# Design review: an antibody Fv against SdhE

The starting design is an antibody Fv modelled against a largely helical face of SdhE, the FAD assembly factor from Methylomagnum ishizawai.

Target sequence: MLSARQRWLCRRGMRELDLLIGRYLAQGYATAPPAEQRAFQRLLELQDDELWHYLGGGPLPEEAELAALIRKLQNLPPAPA

Starting design: VH: EVQLLESGGDLIQPGGSLRLSCAASGVTEGNPVMSWVRQAPGKGLEWVSIIFFLDFTYYADSVKGRFTISRDNSKNTLYLQMHSLRAEDTAVYYCARRGSGYENSVWGKGTTVTVSS VL: DIVMTQSPSFLSASVGDRVTITCRASQGVYNYLAWYQQKPGKAPKLLIQAANKLQSGVPSRFSGSGSGTEFTLTISSLQPEDFATYYCQQSSGTNRTFGQGTKVEIK

Modelled complex:
């Protein structure tokens, strides 16, 4: 369960990140393993430029669960139009 | 490891259409960021278009509305569909993608597009 | 669009010289700045990413510095194979922009 602050952090300064985060919340978060859910909560603390560059293939973070989540997000199925 | 090879460059009249292809070989997992970059004769590099994860696409103002970047991950191929070609589109067109980092460390050899009356 | 301006546009130098090329962005780009080398008839080659991270296989005489709006590429001792055109490129968002290039020629 995300805190009120964490739900607020799901709204980013970039449309692309809003779309990605919204898709993950709709399709994956509730059924994800607890370690992945915690990684998502840490991901929400990243700045938009950092998150954007990780998703674009920049060097992944050293934290294994966060790195694994970023790889999963890179490969999410296309959202409905 | 990853290699890129462009094709489809040709001599074409203004107003014509052309589709460039960029075949990737080697390990090409995921949805890598890929770009088209062009260079007119004697001029500098000009970014043309980019495709990100989830196929978000962006274009230089000079080609917006005329060019469309796309890809077919089942074929490891990037495309640039060009319409309404102009003399100023004459250039060598490179495809590029990241290697192990974020920036474009893997480049094709280029394919030449000449738009001439 | 973020405009990238290189200085100088042309540079004449001798083997062994220390060469400095600057790149200025019209807006902040954090450290998302790359340097490329291009020789005639060849595709560009990535030298430096993230402002100061040298690519594997690139000689240690190349270095980069800067952040935000001002960046520098330095060649500490110019070699014959370094005569080429150098480009900076910003990658801070969805679009990309190259500088106009700096041609380094033999004096």
């Amino acid at each position: 369960m995300l805190s009120a602050r964490q739900r607020w952090l799901c709204r980013r300064g970039m449309r692309e990140l809003d779309l990605l985060i919204g898709r993950y919340l709709a399709q994956g978060y509730a059924t994800a393993p607890p370690a992945e859910q915690r990684a998502f909560q840490r991901l929400l603390e990243l700045q938009d430029d950092e998150l954007w560059h990780y998703l674009g293939g920049g060097p992944l973070p050293e934290e294994a669960e966060l790195a694994a989540l970023i790889r999963k997000l890179q490969n999410l199925p296309p959202a409905p139009a | 490891e990853v290699q890129l090879l462009e094709s489809g460059g040709d001599l074409i009249q203004p107003g014509g259409s052309l589709r460039l292809s960029c075949a990737a070989s080697g390990v090409t997992e995921g949805n890598p960021v890929m770009s088209w970059v062009r260079q007119a004769p004697g001029k500098g590099l000009e970014w043309v278009s980019i495709i990100f994860f989830l196929d978000f696409t962006y274009y230089a103002d000079s080609v917006k509305g005329r060019f469309t970047i796309s890809r077919d991950n089942s074929k490891n191929t990037l495309y640039l569909q060009m319409h309404s070609l102009r003399a100023e589109d004459t250039a060598v067109y490179y495809c590029a993608r990241r290697g192990s980092g974020y920036e474009n460390s893997v480049w094709g050899k280029g394919t030449t597009v000449t738009v001439s009356s | 669009d973020i405009v990238m301006t290189q200085s100088p546009s042309f540079l004449s130098a001798s083997v062994g010289d220390r060469v400095t090329i600057t790149c200025r962005a019209s807006q902040g780009v954090y450290n998302y700045l790359a340097w490329y080398q291009q020789k005639p008839g060849k595709a560009p080659k990535l030298l430096i990413q993230a402002a100061n991270k040298l690519q594997s296989g690139v000689p240690s005489r190349f270095s980069g510095s800067g952040s935000g709006t001002e960046f520098t590429l330095t060649i500490s001792s110019l070699q014959p194979e370094d005569f080429a055109t150098y480009y900076c490129q910003q990658s801070s968002g969805t679009n990309r922009t190259f500088g106009q290039g700096t041609k380094v020629e033999i004096k």

Binder residues carry the prefix HC (heavy chain) or LC (light chain), and unprefixed residues belong to the target. Numbering is sequential along each chain and follows no antibody scheme. All structures and outcomes here are computed, and none has been tested by experiment.

In CDR-H2, HC F52 and HC F53 rest against W52, HC L54 meets L20 and L76, HC F56 covers E16 and L19, and HC Y58 hydrogen-bonds to E16. HC V33, HC R98 and HC Y102 lie along the glycine stretch G56 to G58. LC Y30 and LC Y32 meet D49, while LC G93 and LC T94 adjoin W52.

## 1. LC Y30R

The predicted affinity conferred by LC Y30R exceeds that of the starting design. The tyrosine only leans on D49, whereas arginine forms salt bridges with both D49 and E50. A positive charge plausibly suits this acidic patch, although several HC contacts also rearrange. This design becomes the parent, the base for further edits.

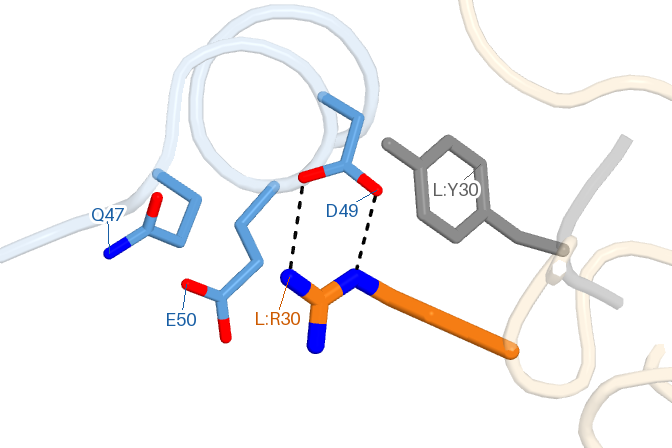
LC Y30R near Q47, D49 and E50, with the old side chain gray, the new one orange and target residues blue. The close-ups each come from a single predicted structure, whose polar contacts are dashed; the text goes by what most predictions agree on, which may be fewer bonds.

## 2. HC F56W and HC Y102F

Computationally, the binder carrying HC F56W and HC Y102F binds far less favorably than the parent. In the parent, HC F56 contacts E16 and W52, and HC Y102 spans H53 and the glycine stretch. The variant cannot be placed reliably, so contacts cannot say whether the larger ring or the missing hydroxyl matters. Neither edit is kept.

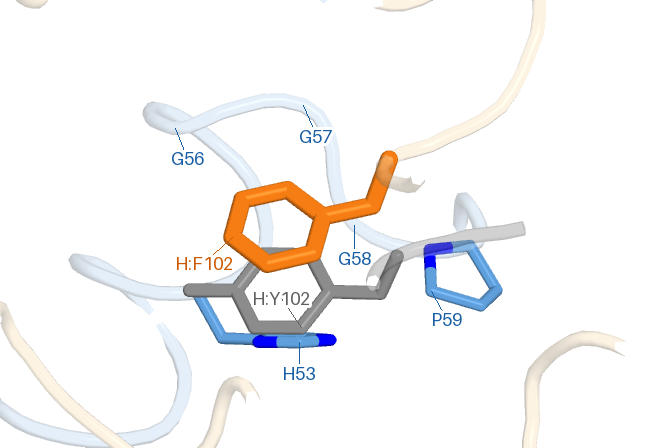
HC Y102F with H53 and G56 through P59.

## 3. HC F56Y and LC Y32S

The short version for HC F56Y with LC Y32S: much worse predicted binding. One edit adds a hydroxyl near E16 and W52, and the other removes the ring lying against H53. No dependable pose emerges, which leaves the cause open. The parent stands.

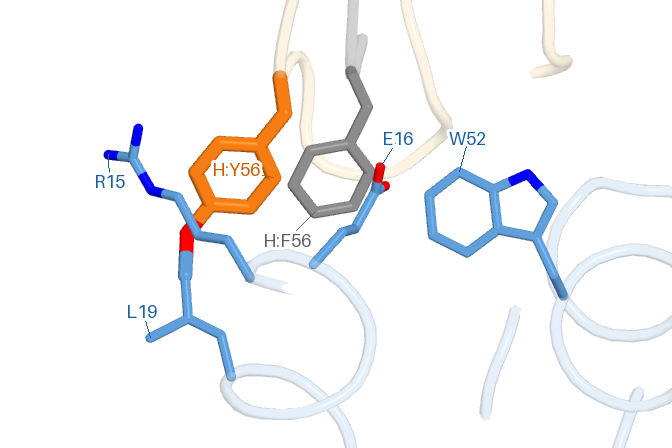
HC F56Y with R15, E16, L19 and W52.

## 4. HC G99F

The modelled affinity with HC G99F roughly equals the parent's. The glycine has no stable target contact, and phenylalanine only grazes N75. The pose shifts, gaining a backbone hydrogen bond from HC N31 to N75 while separating HC F56 from W52. These exchanges may cancel out, and the edit is not adopted.

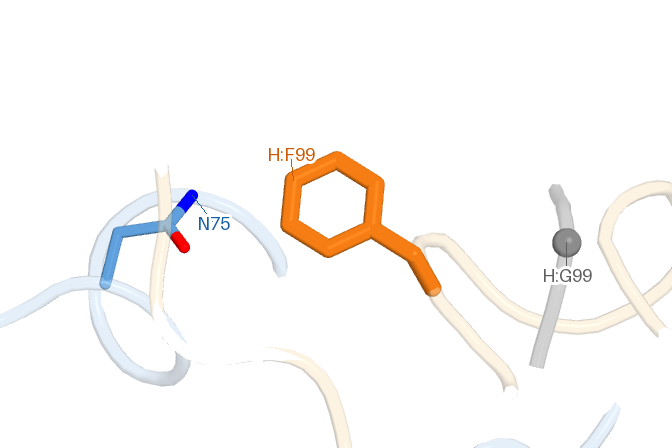
HC G99F near N75, with the old binder overlaid on the new pose.

## 5. HC F52L and HC F53D

In the computation, the binder carrying HC F52L and HC F53D fares far worse than the parent and is dropped. Both original rings contact W52, and HC F53 also reaches L55 and G56. A carboxylate is probably costly on this hydrophobic surface, but the new pose is too uncertain to confirm that, and neither edit is tested alone.

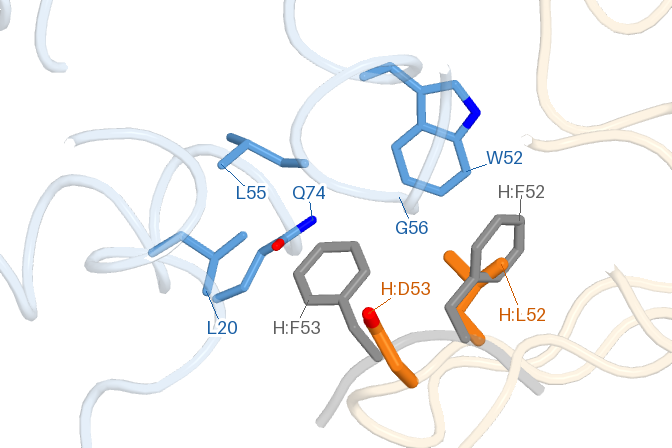
HC F52L and HC F53D with L20, W52, L55, G56 and Q74.

## 6. HC F52Y and LC Y32M

For HC F52Y with LC Y32M, expect little change in binding. HC Y52 keeps the W52 contact and adds G56, while LC M32 lies against H53 as the tyrosine did. The pose shifts, with exchanges much like those in step 4. Both positions seem to tolerate replacements that preserve packing, but the parent stays.

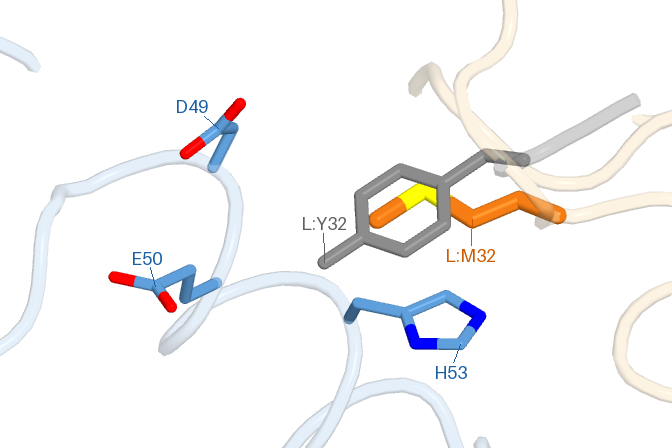
LC Y32M with D49, E50 and H53.

## 7. HC Y102D and LC T94K

The predicted affinity conferred by HC Y102D and LC T94K exceeds the parent's. HC D102 gives up the tyrosine's contacts with H53 and the glycine stretch. LC K94 keeps the threonine's contact with W52 and adds a salt bridge to E16.

The new charge pair is an attractive explanation, but the edits arrive together and the pose shifts, bringing HC F53 onto E16 and HC N31 to N75. Both edits are carried forward.

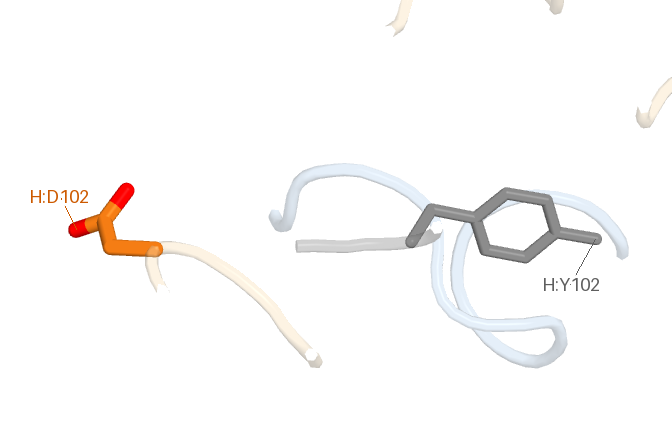
HC Y102D, with the old binder overlaid on the new pose and no target residue near enough to draw.

## 8. HC F52M and HC G101P

Computationally, the binder carrying HC F52M and HC G101P binds more favorably than the parent. Methionine retains W52 and releases G56. HC 101 stays marginal, brushing R71 instead of G58 through L60.

Elsewhere, LC Y32 gains a hydrogen bond to D49 and HC P32 meets Q74, while HC N31 leaves N75 and LC K94 leaves W52. Flexible methionine may fit W52 better, or proline may stiffen CDR-H3; this step cannot separate the two. Both edits join the parent.

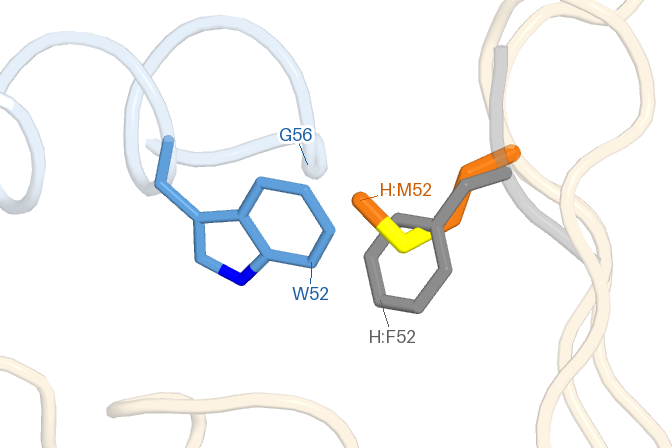
HC F52M with W52 and G56.

## 9. HC F56Y and HC Y58T

The short version for HC F56Y with HC Y58T: much weaker expected binding. HC Y56 preserves the contacts with E16 and L19, but HC T58 loses both the hydrogen bond to E16 and the packing against W52. Threonine's short reach is a plausible cause, though HC F56Y also appears in step 3 and cannot be cleared. Both edits are discarded.

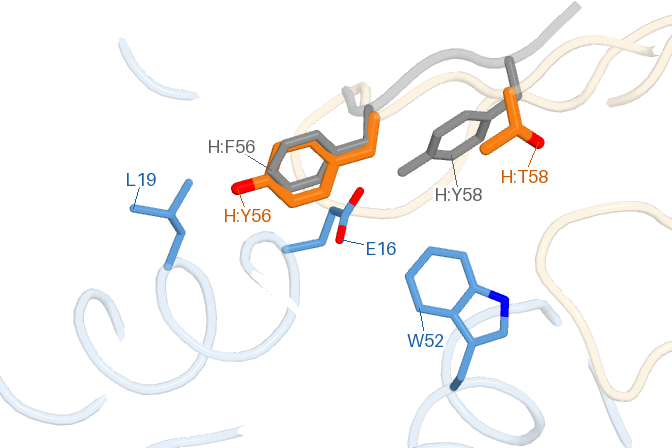
HC F56Y and HC Y58T with E16, L19 and W52.

## 10. HC S100K and LC Y32F

The computed affinity with HC S100K and LC Y32F trails the parent's. HC 100 has no lasting target contact as either residue. LC F32 still sits against D49 and H53 but, lacking the hydroxyl, loses the hydrogen bonds to the side chain and backbone of D49. That loss may explain the decline, along with CDR-L2 leaving P59. The parent is retained.

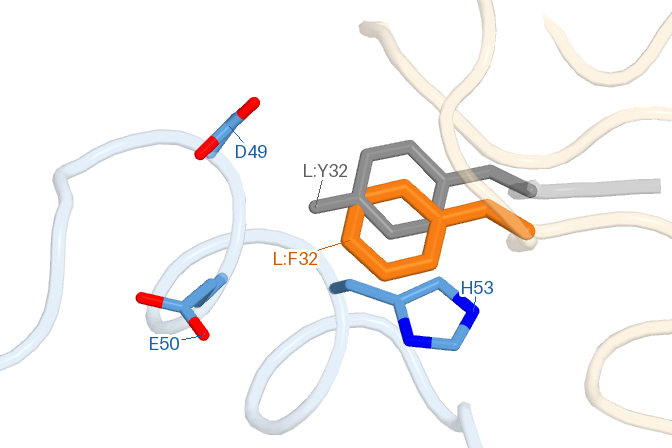
LC Y32F with D49, E50 and H53.

## 11. HC F53I and LC G93V

As modelled, the binder carrying HC F53I and LC G93V binds far less well than the parent. Isoleucine keeps L20, W52 and Q74 but no longer reaches E16 or L55. LC V93 loses the glycine's backbone hydrogen bond to W52, perhaps because valine restricts the loop's shape. Either loss could matter, and neither edit is kept.

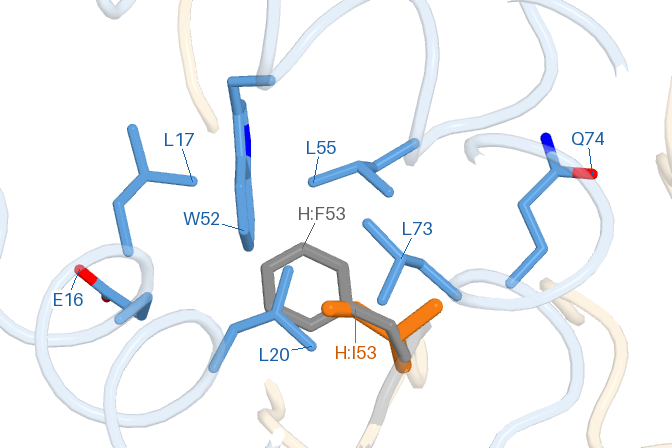
HC F53I with E16, L20, W52, L55 and Q74.

## 12. HC E29L and HC L54V

For HC E29L with HC L54V, the prediction is much worse binding. HC L29 loses the glutamate's faint contact with R71, along with any charge attraction. HC V54 keeps L19 but trades L20 and L76 for P78, suggesting that it fills this leucine cluster poorly. The pair is dropped.

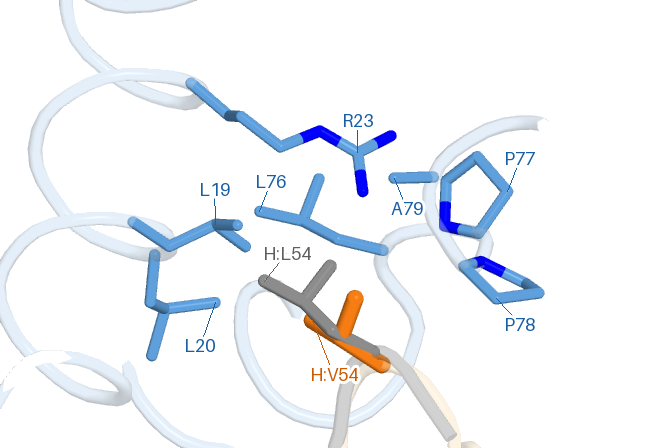
HC L54V with L19, L20, L76 and P78.

## 13. HC V33D and HC R98N

The predicted affinity conferred by HC V33D and HC R98N falls below the parent's. HC D33 still contacts G56, and HC N98 settles against G57, which the arginine only skimmed. HC F53 loses Q74. The glycine stretch offers aspartate no countercharge, which may contribute, but the contacts explain little. The parent stays.

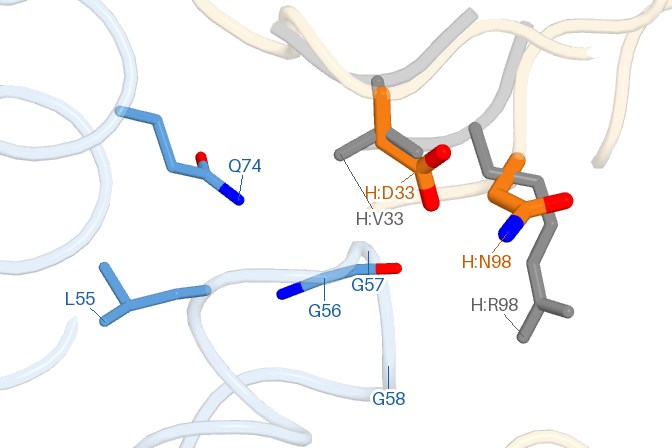
HC V33D and HC R98N with L55 through G58 and Q74.

## 14. HC L54I

Computationally, the binder carrying HC L54I binds less favorably than the parent. Isoleucine keeps L20 but exchanges L19 and L76 for P78, and new hydrogen bonds from HC N31 to N75 and L76 do not compensate. Since the two side chains are isomers, this lone edit suggests that shape matters, with branching next to the backbone fitting less well. Leucine stays.

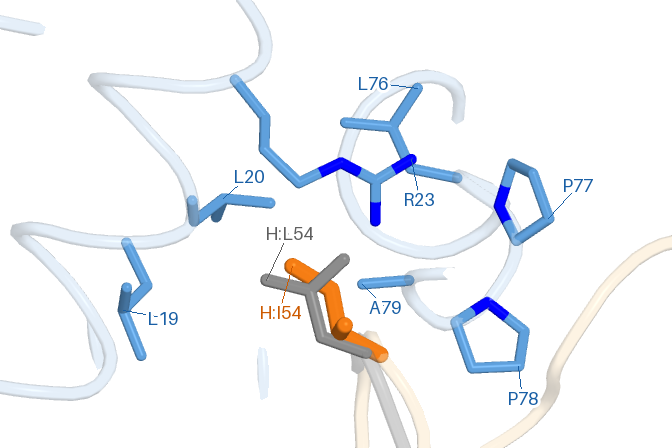
HC L54I with L19, L20, L76 and P78.

## 15. HC V33Y

The short version for HC V33Y: worse predicted binding. Tyrosine keeps the valine's contact with G56 and adds G57, so lost contacts do not explain the result. A large ring may be awkward this close to the target backbone. The edit is set aside.

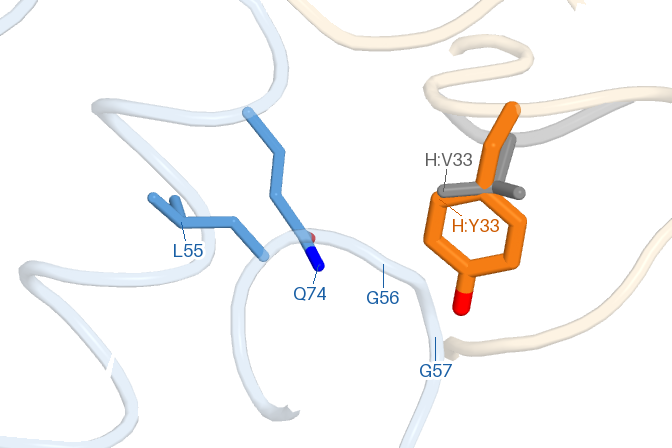
HC V33Y with L55, G56, G57 and Q74.

## 16. HC D55G

The modelled affinity with HC D55G trails the parent's. Aspartate rests against P78, which glycine scarcely reaches. Among other rearrangements, LC Y32 loses a hydrogen bond to D49 and HC S100 gains one to Q74. Reduced packing and a looser CDR-H2 are both plausible costs. The parent is unchanged.

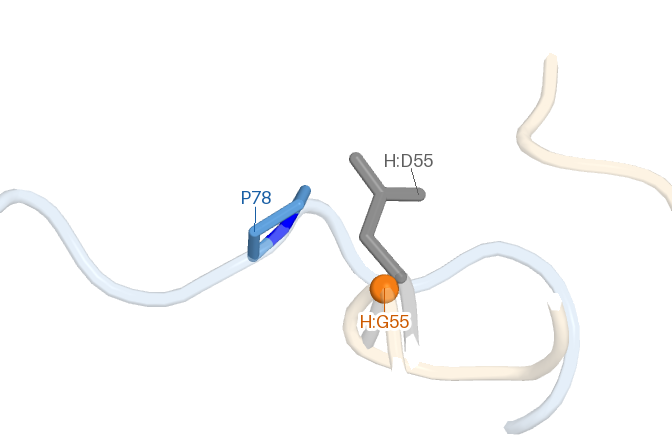
HC D55G beside P78.

## 17. HC L54A and LC R30S

In the computation, the binder carrying HC L54A and LC R30S compares unfavorably with the parent. Alanine replaces firm contact with L19, L20 and L76 by glancing contact with R23, L76 and P78. Serine loses the salt bridge to D49. Both losses probably contribute, and neither edit is adopted.

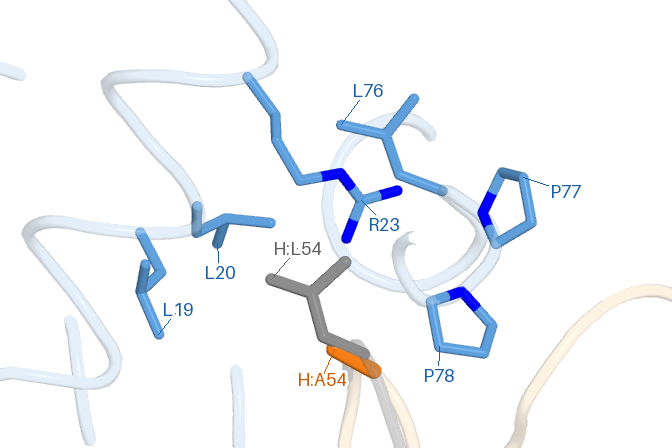
HC L54A with L19, L20, R23, L76 and P78.

## 18. HC L54A and LC N95S

For HC L54A with LC N95S, expect much worse binding. Alanine again vacates the leucine cluster, while LC 95 has no stable target contact before or after. HC F53 also loses E16, and LC Y32 loses a hydrogen bond to D49. LC N95 might support its loop, but the contacts do not settle why the drop is larger than in step 17. The parent stands.

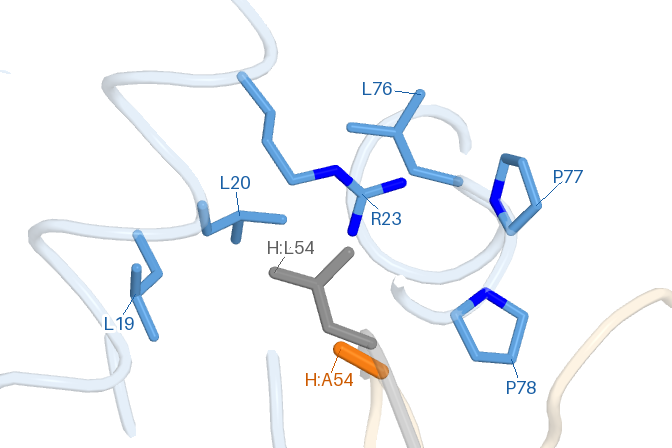
HC L54A with L19, L20, R23 and L76 through P78.

## The resulting design

The best design comes from step 8 and carries HC F52M, HC G101P, HC Y102D, LC Y30R and LC T94K. Its predicted binding is far better than the starting design's, and its interface is modelled with confidence.

Final design: VH: EVQLLESGGDLIQPGGSLRLSCAASGVTEGNPVMSWVRQAPGKGLEWVSIIMFLDFTYYADSVKGRFTISRDNSKNTLYLQMHSLRAEDTAVYYCARRGSPDENSVWGKGTTVTVSS VL: DIVMTQSPSFLSASVGDRVTITCRASQGVRNYLAWYQQKPGKAPKLLIQAANKLQSGVPSRFSGSGSGTEFTLTISSLQPEDFATYYCQQSSGKNRTFGQGTKVEIK

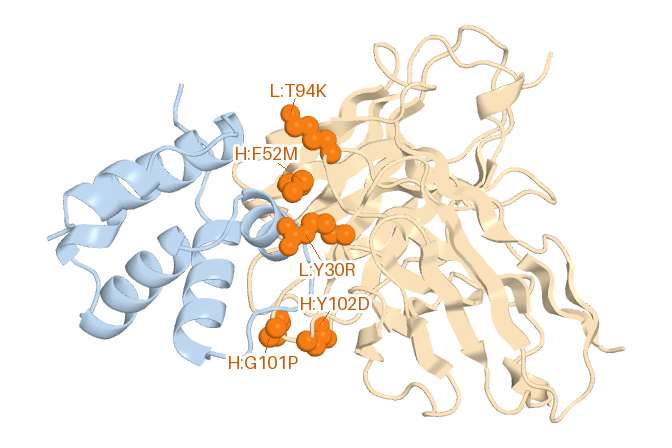
The final complex, with the target pale blue, the binder pale orange and side chains that differ from the start as orange spheres.

## What SdhE wants from a binder

The predictions favor a hydrophobic center built on CDR-H2. Phenylalanine at HC 53 spans E16, L20, W52, L55 and Q74, and leucine at HC 54 fits L19, L20 and L76. HC 52 appears more permissive, meeting W52 with methionine or an aromatic ring. Beside E16, the favored pair is HC F56 and HC Y58.

Around that center, they favor positive charges and hydrogen-bond donors facing the target's acids: LC R30 and LC Y32 at D49, and LC K94 at E16. Glycine at LC 93 preserves a backbone hydrogen bond to W52.

Single edits argue against isoleucine at HC 54, tyrosine at HC 33 and glycine at HC 55. Paired edits, which assign responsibility less clearly, also argue against shrinking HC 53, HC 54 or HC 58, enlarging HC 56 or LC 93, and placing aspartate at HC 33 or HC 53.